# Designing a minibinder against an SCP2 domain-containing protein

The target is an SCP2 domain-containing protein.

Target sequence: MLDSKNFKSVIYNLENNNEEFVSALDRVIRFGVNIVNNIEELRKEILDYDEIYQIFITDSNFNFWIKVSNGILLYKKGINRKASFRVRYKKKIFINILKHKMYGTDAFMRGKVKIDGTLTQGLKFIKLFRLFIKYMENGMVKI

Starting binder: GMTDKEKADAVFELALEANQKAKTKRDQVKAFRALWKAQKGELDLDIAMRMLATGNIDERKIQ

Every structure and binding effect described here is a computed prediction, with no measurement behind it.

## Helix 2 and the approach to target L119 and T120

What does Q39E do in helix 2 of the binder?

It brings a large predicted gain. Like the glutamine, E39 rests against target Y103 and hydrogen bonds to target T105, but its negative charge also allows a salt bridge with target R130. Binder D9 gives up its own bridge to that arginine, while binder N19 gains a hydrogen bond to the backbone of target T120. Glutamate probably suits the site because it adds charge pairing with little change in shape. This variant becomes the template, the best design so far, on which the next mutation is made and judged.

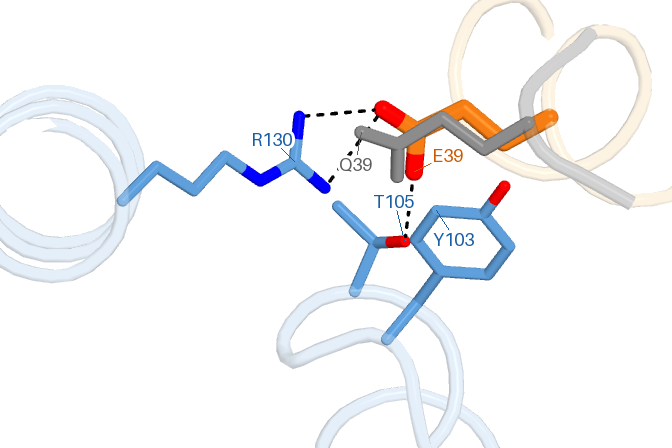
Q39E, with the old side chain in gray, the new one in orange, and target Y103, T105 and R130 in blue. These views use one predicted model apiece and draw its polar contacts as dashes; some don't hold up in repeat predictions, and the text doesn't count them.

How does K25L, earlier in the same helix, fare?

Predicted affinity decreases sharply, and the template keeps K25. The lysine has no lasting contact with the target, whereas leucine settles against target L119. That new hydrophobic contact does not explain the loss, though removing a charge from a probably exposed position may carry a cost of its own.

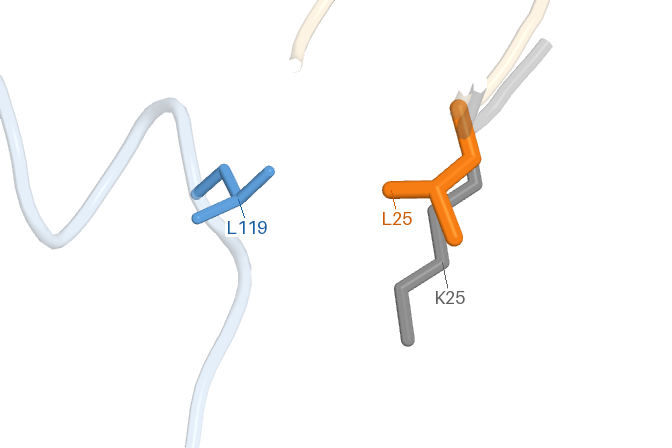
K25L shown with target L119.

What happens with Q20K in helix 1?

The variant is predicted to bind better and becomes the template. Q20 lies against target T120, while K20 only grazes target D48 and T120. A loose attraction between the lysine and the acidic D48 is conceivable, but contacts this faint give no firm reason for the gain.

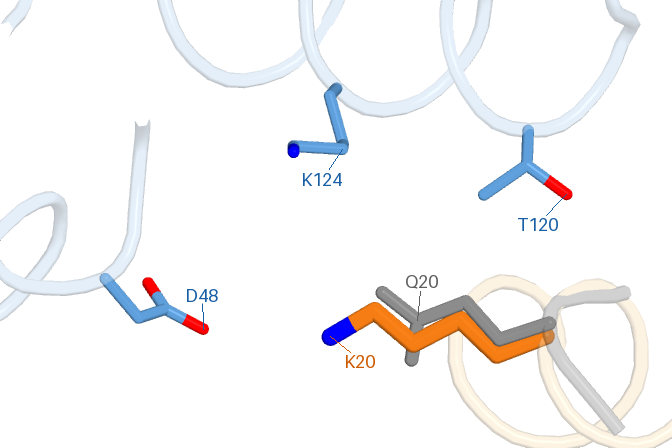
Q20K among target D48, T120 and K124.

## Helix 1 opposite target K127, and the binder's tail

What follows when E13Y exchanges an acid for an aromatic ring?

The result is a large predicted loss, so E13 stays. The glutamate lies along target K127 and forms a salt bridge with it, while tyrosine finds no stable partner. Elsewhere, binder F12 loses contact with target L123 and binder K5 approaches the like-charged target K134, although binder F32 gains contact with target L119. Losing the charge pair is a likely part of the cost.

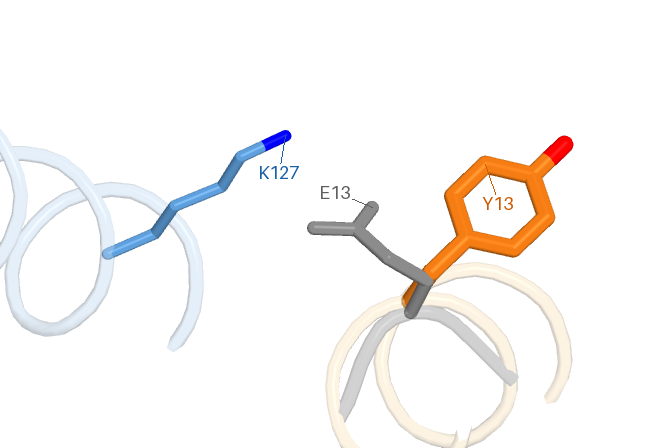
E13Y beside target K127.

Does I62V, in the loop at the binder's C-terminal end, change anything?

It comes out behind in the prediction and is dropped. Neither isoleucine nor the smaller valine stays in touch with the target, and the difference at the interface is that binder K20 now rests on target T120. The contacts leave this loss unexplained.

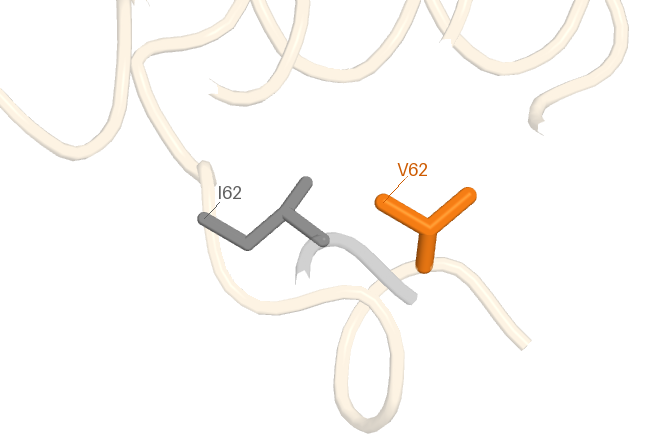
I62V, with the old binder overlaid on the new pose and no target residue near enough to draw.

## The surfaces around target T105 and T120

How does the prediction respond to L35Y in helix 2?

The mutation is computed to be strongly unfavorable, and the template is unchanged. L35 sits against target T105, but with tyrosine the binder cannot be placed reliably on the target, so its new contacts are unknown. A plausible reading is that a long, rigid ring with a polar tip fits poorly in a space that suits leucine.

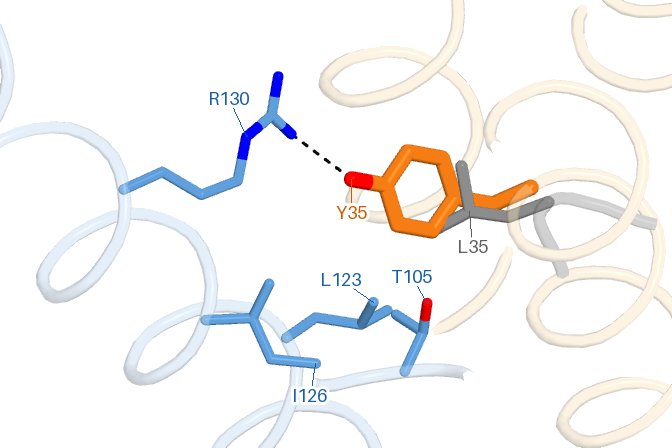
L35Y with target T105, L123, I126 and R130.

What about K20R, which swaps one positive side chain for another?

This variant is predicted to bind far worse, so lysine remains. K20 brushes target D48 and T120, and R20 makes similarly faint contact with target T120 and K124. Bringing the arginine's charge near that target lysine may be unfavorable, but this is thin evidence for so large an effect. Positive charge alone evidently does not account for the earlier gain at position 20.

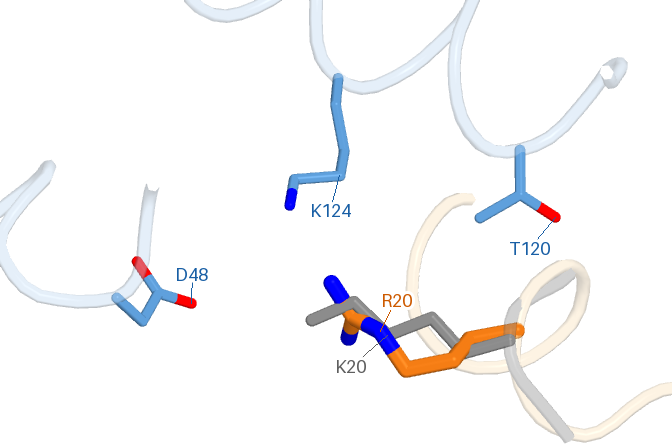
K20R near target D48, T120 and K124.

What is the effect of K40G in helix 2?

Predicted affinity falls steeply, and the mutation is set aside. K40 only skims target D106, yet the glycine variant has no dependable modelled position on the target. So light a contact seems too little to explain this. Glycine makes the backbone more flexible and may loosen the helix that presents binder W36 and E39.

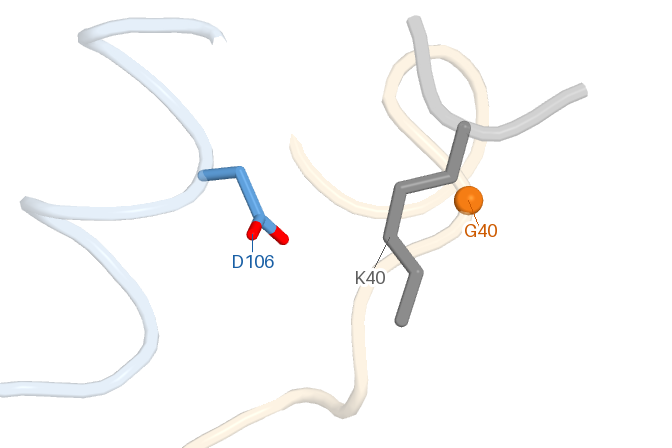
K40G next to target D106.

How does L35I compare with the template?

It comes out far behind in the prediction, and L35 is retained. Leucine's contact with target T105 disappears, leaving isoleucine just within reach of target L123. The two side chains are equally large and both hydrophobic, but isoleucine branches closer to the backbone. Together with the tyrosine result, this suggests that position 35 depends on leucine's particular shape.

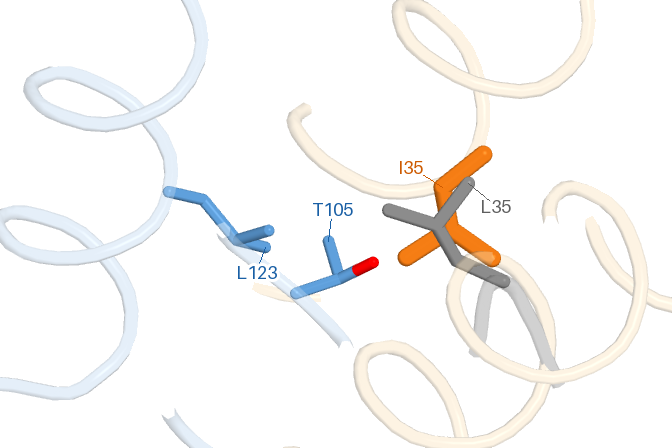
L35I with target T105 and L123.

What does E39A do to predicted binding?

It causes a large predicted loss and is not carried forward. E39 contacts target Y103, hydrogen bonds to target T105 and pairs with target R130, whereas the alanine variant yields no trustworthy arrangement of the complex. A methyl group can supply neither the hydrogen bond nor the charge, which probably accounts for the loss.

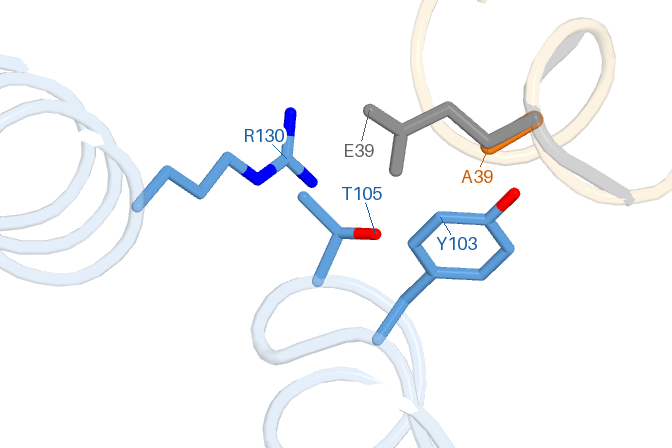
E39A, with the variant overlaid on the earlier design's pose, beside target Y103, T105 and R130.

What comes of N19V in helix 1?

Predicted affinity increases, and this variant is the new template. N19 lies against target L119, T120 and L123, hydrogen bonding to both the side chain and the backbone of T120. Valine keeps the same neighbors without those bonds, and binder Q28 also loses its hydrogen bond to target T120. A small hydrophobic side chain may suit the target's leucines better, since a buried amide must shed water and its hydrogen bonds do not always repay that cost.

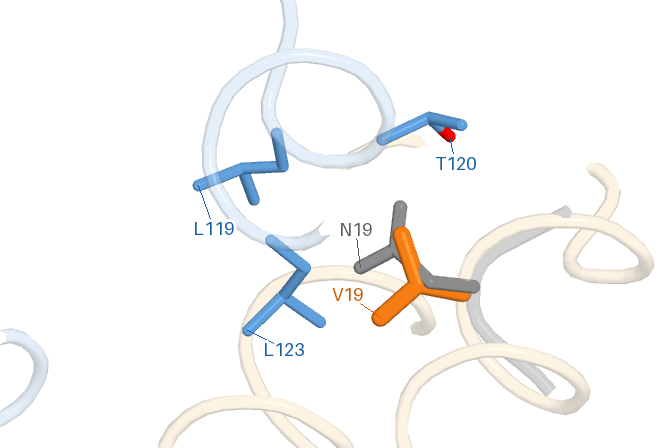
N19V against target L119, T120 and L123.

## Along helix 1 and the target's L123 to R130 stretch

Where does L16M leave the design?

The variant is predicted to bind worse, so the template keeps L16. Both leucine and methionine nestle against target L123 and K124, and the unchanged partners offer no explanation. One possibility is that the more flexible methionine gives up more freedom to make the same contacts.

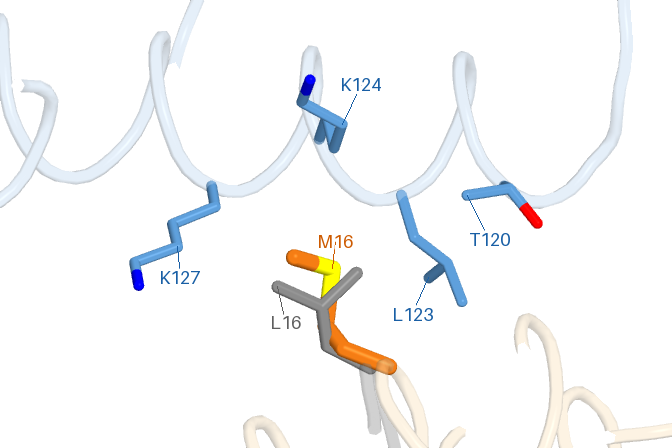
L16M with target T120, L123, K124 and K127.

What happens when F12N puts an amide in place of a ring?

The change is computed to be highly unfavorable and is discarded. F12 spreads across target L123, I126, K127 and R130, while asparagine offers only a hydrogen bond to R130. Binder L16 also loses contact with target L123, as does binder E39 with target Y103. The ring probably covers both the hydrophobic residues and the carbon stems of the basic ones, and may help seat the rest of the interface.

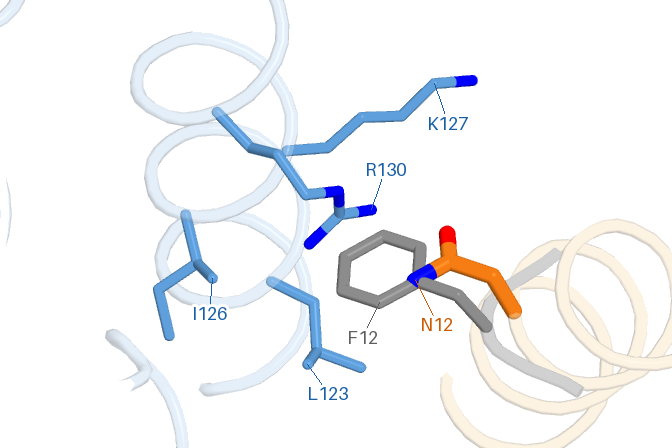
F12N facing target L123, I126, K127 and R130.

And D4E, near the start of helix 1?

Predicted binding is about the same, and the template stays as it is. Neither aspartate nor glutamate makes a persistent contact with the target. Lengthening a side chain by one carbon while keeping its charge appears to matter little at this position.

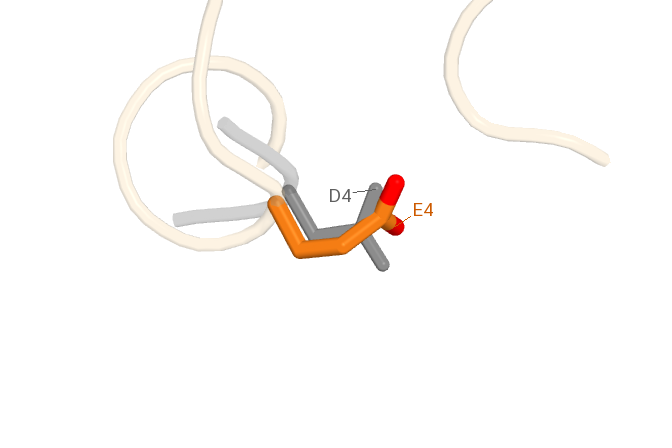
D4E, with no target residue close enough to be shown.

## Across the binding face of both helices

How does W36I in helix 2 turn out?

It produces a large predicted loss, so tryptophan is kept. W36 lies against target D106 and M109 and hydrogen bonds to D106. With isoleucine, the binder's placement becomes uncertain. Tryptophan combines a broad nonpolar face with a ring NH that can donate a hydrogen bond, and isoleucine lacks both, though this variant cannot show which matters more.

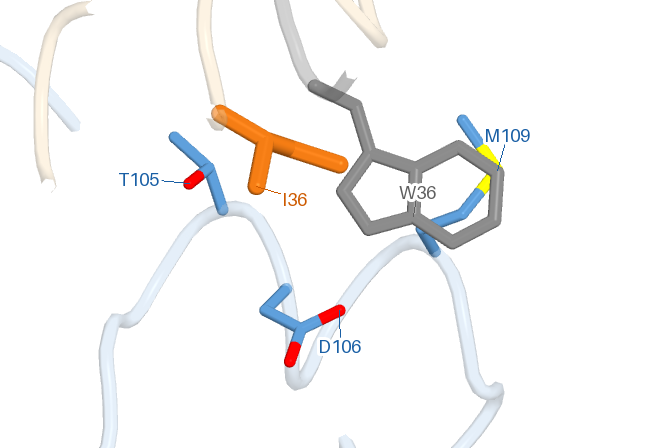
W36I with target T105, D106 and M109.

What does K20S do in helix 1?

It comes out roughly level in the prediction, and K20 stays. In the current template the lysine rests on target T120, which serine only brushes. Since a short, neutral residue does about as well, neither lysine's length nor its charge seems essential here, at least alongside binder V19.

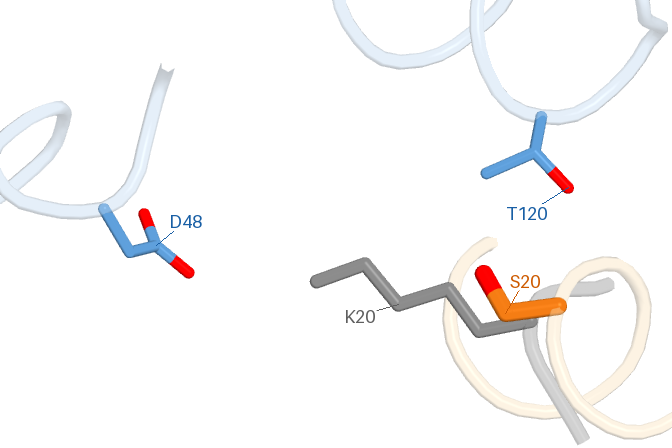
K20S near target D48 and T120.

What is the result of E39L, which makes this helix 2 position hydrophobic?

Predicted affinity decreases greatly, and the template retains E39. The glutamate's side-chain contacts with target Y103, T105 and R130 give way to a hydrogen bond from the binder's backbone to Y103. Binder D9 forms salt bridges with target R130 and K134, but these apparently do not compensate. With glutamine, alanine and leucine all far behind glutamate, the site seems to favor a negative charge that can also accept a hydrogen bond.

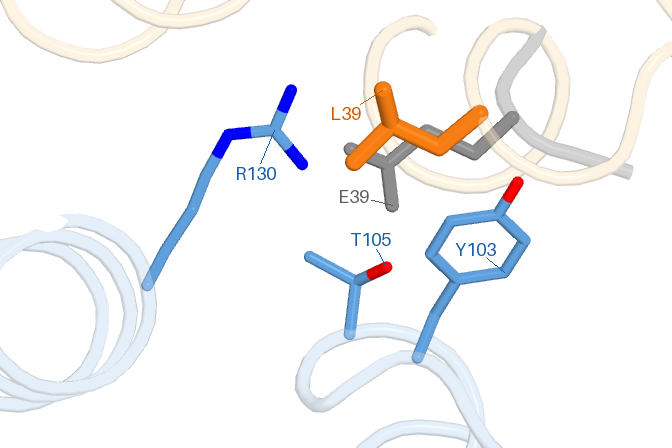
E39L beside target Y103, T105 and R130.

How does F12V, a smaller hydrophobic residue in helix 1, fare?

The variant is predicted to bind much worse and is not adopted. Valine still touches target K127 and R130 but loses the ring's contacts with target L123 and I126. Binder D9 again gains salt bridges with target R130 and K134 without rescuing the variant. Taken with F12N, this suggests that position 12 needs enough nonpolar bulk to reach the target's hydrophobic residues.

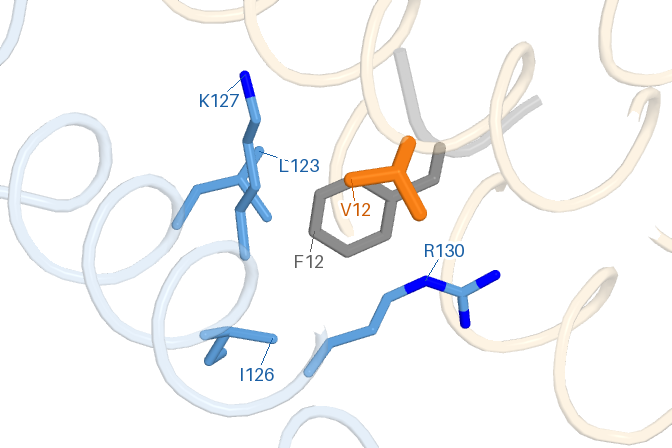
F12V with target L123, I126, K127 and R130.

## The interface as a whole

The best design carries Q39E, Q20K and N19V. It is predicted to bind far better than the starting binder, and its interface is modelled with confidence.

Final binder: GMTDKEKADAVFELALEAVKKAKTKRDQVKAFRALWKAEKGELDLDIAMRMLATGNIDERKIQ

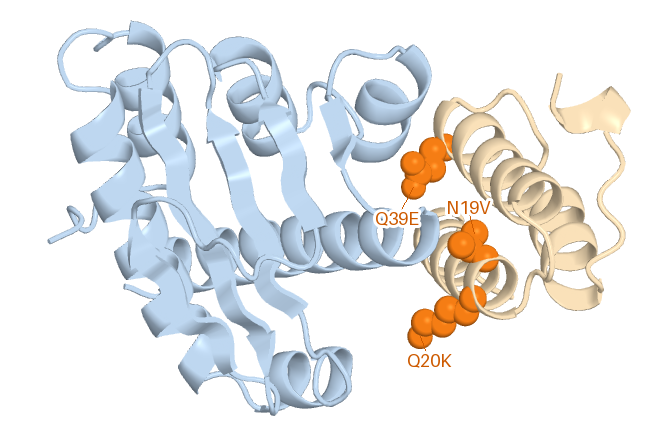
The whole final complex, with the target in pale blue, the binder in pale orange and the side chains changed by N19V, Q20K and Q39E as orange spheres.

What does this target want from a binder?

The predictions favor a hydrophobic center built from two helices. On helix 1, that means a large aromatic residue at binder position 12, reaching target L123 and I126, with leucine at 16 and a small nonpolar residue such as valine at 19. On helix 2, it means leucine at 35 against target T105 and tryptophan at 36 against target D106 and M109. Binder F32 spans target T105, F108, M109, L123 and I126, and binder R33 also meets M109, although no variant tests either position.

Around that center, the predictions favor acids opposite the target's basic residues: binder E39 pairs with target R130 while hydrogen bonding to target T105, and binder E13 pairs with target K127 despite lying near target E45. Binder position 20 does about equally well with lysine or serine.

The predictions argue against shrinking the binder's aromatic residues at 12 and 36, reshaping its leucines at 16 and 35, or removing its charges at 13 and 39. They also disfavor arginine at 20, leucine at 25, glycine at 40 and valine at 62, even though the binder residues these replace have little or no contact with the target.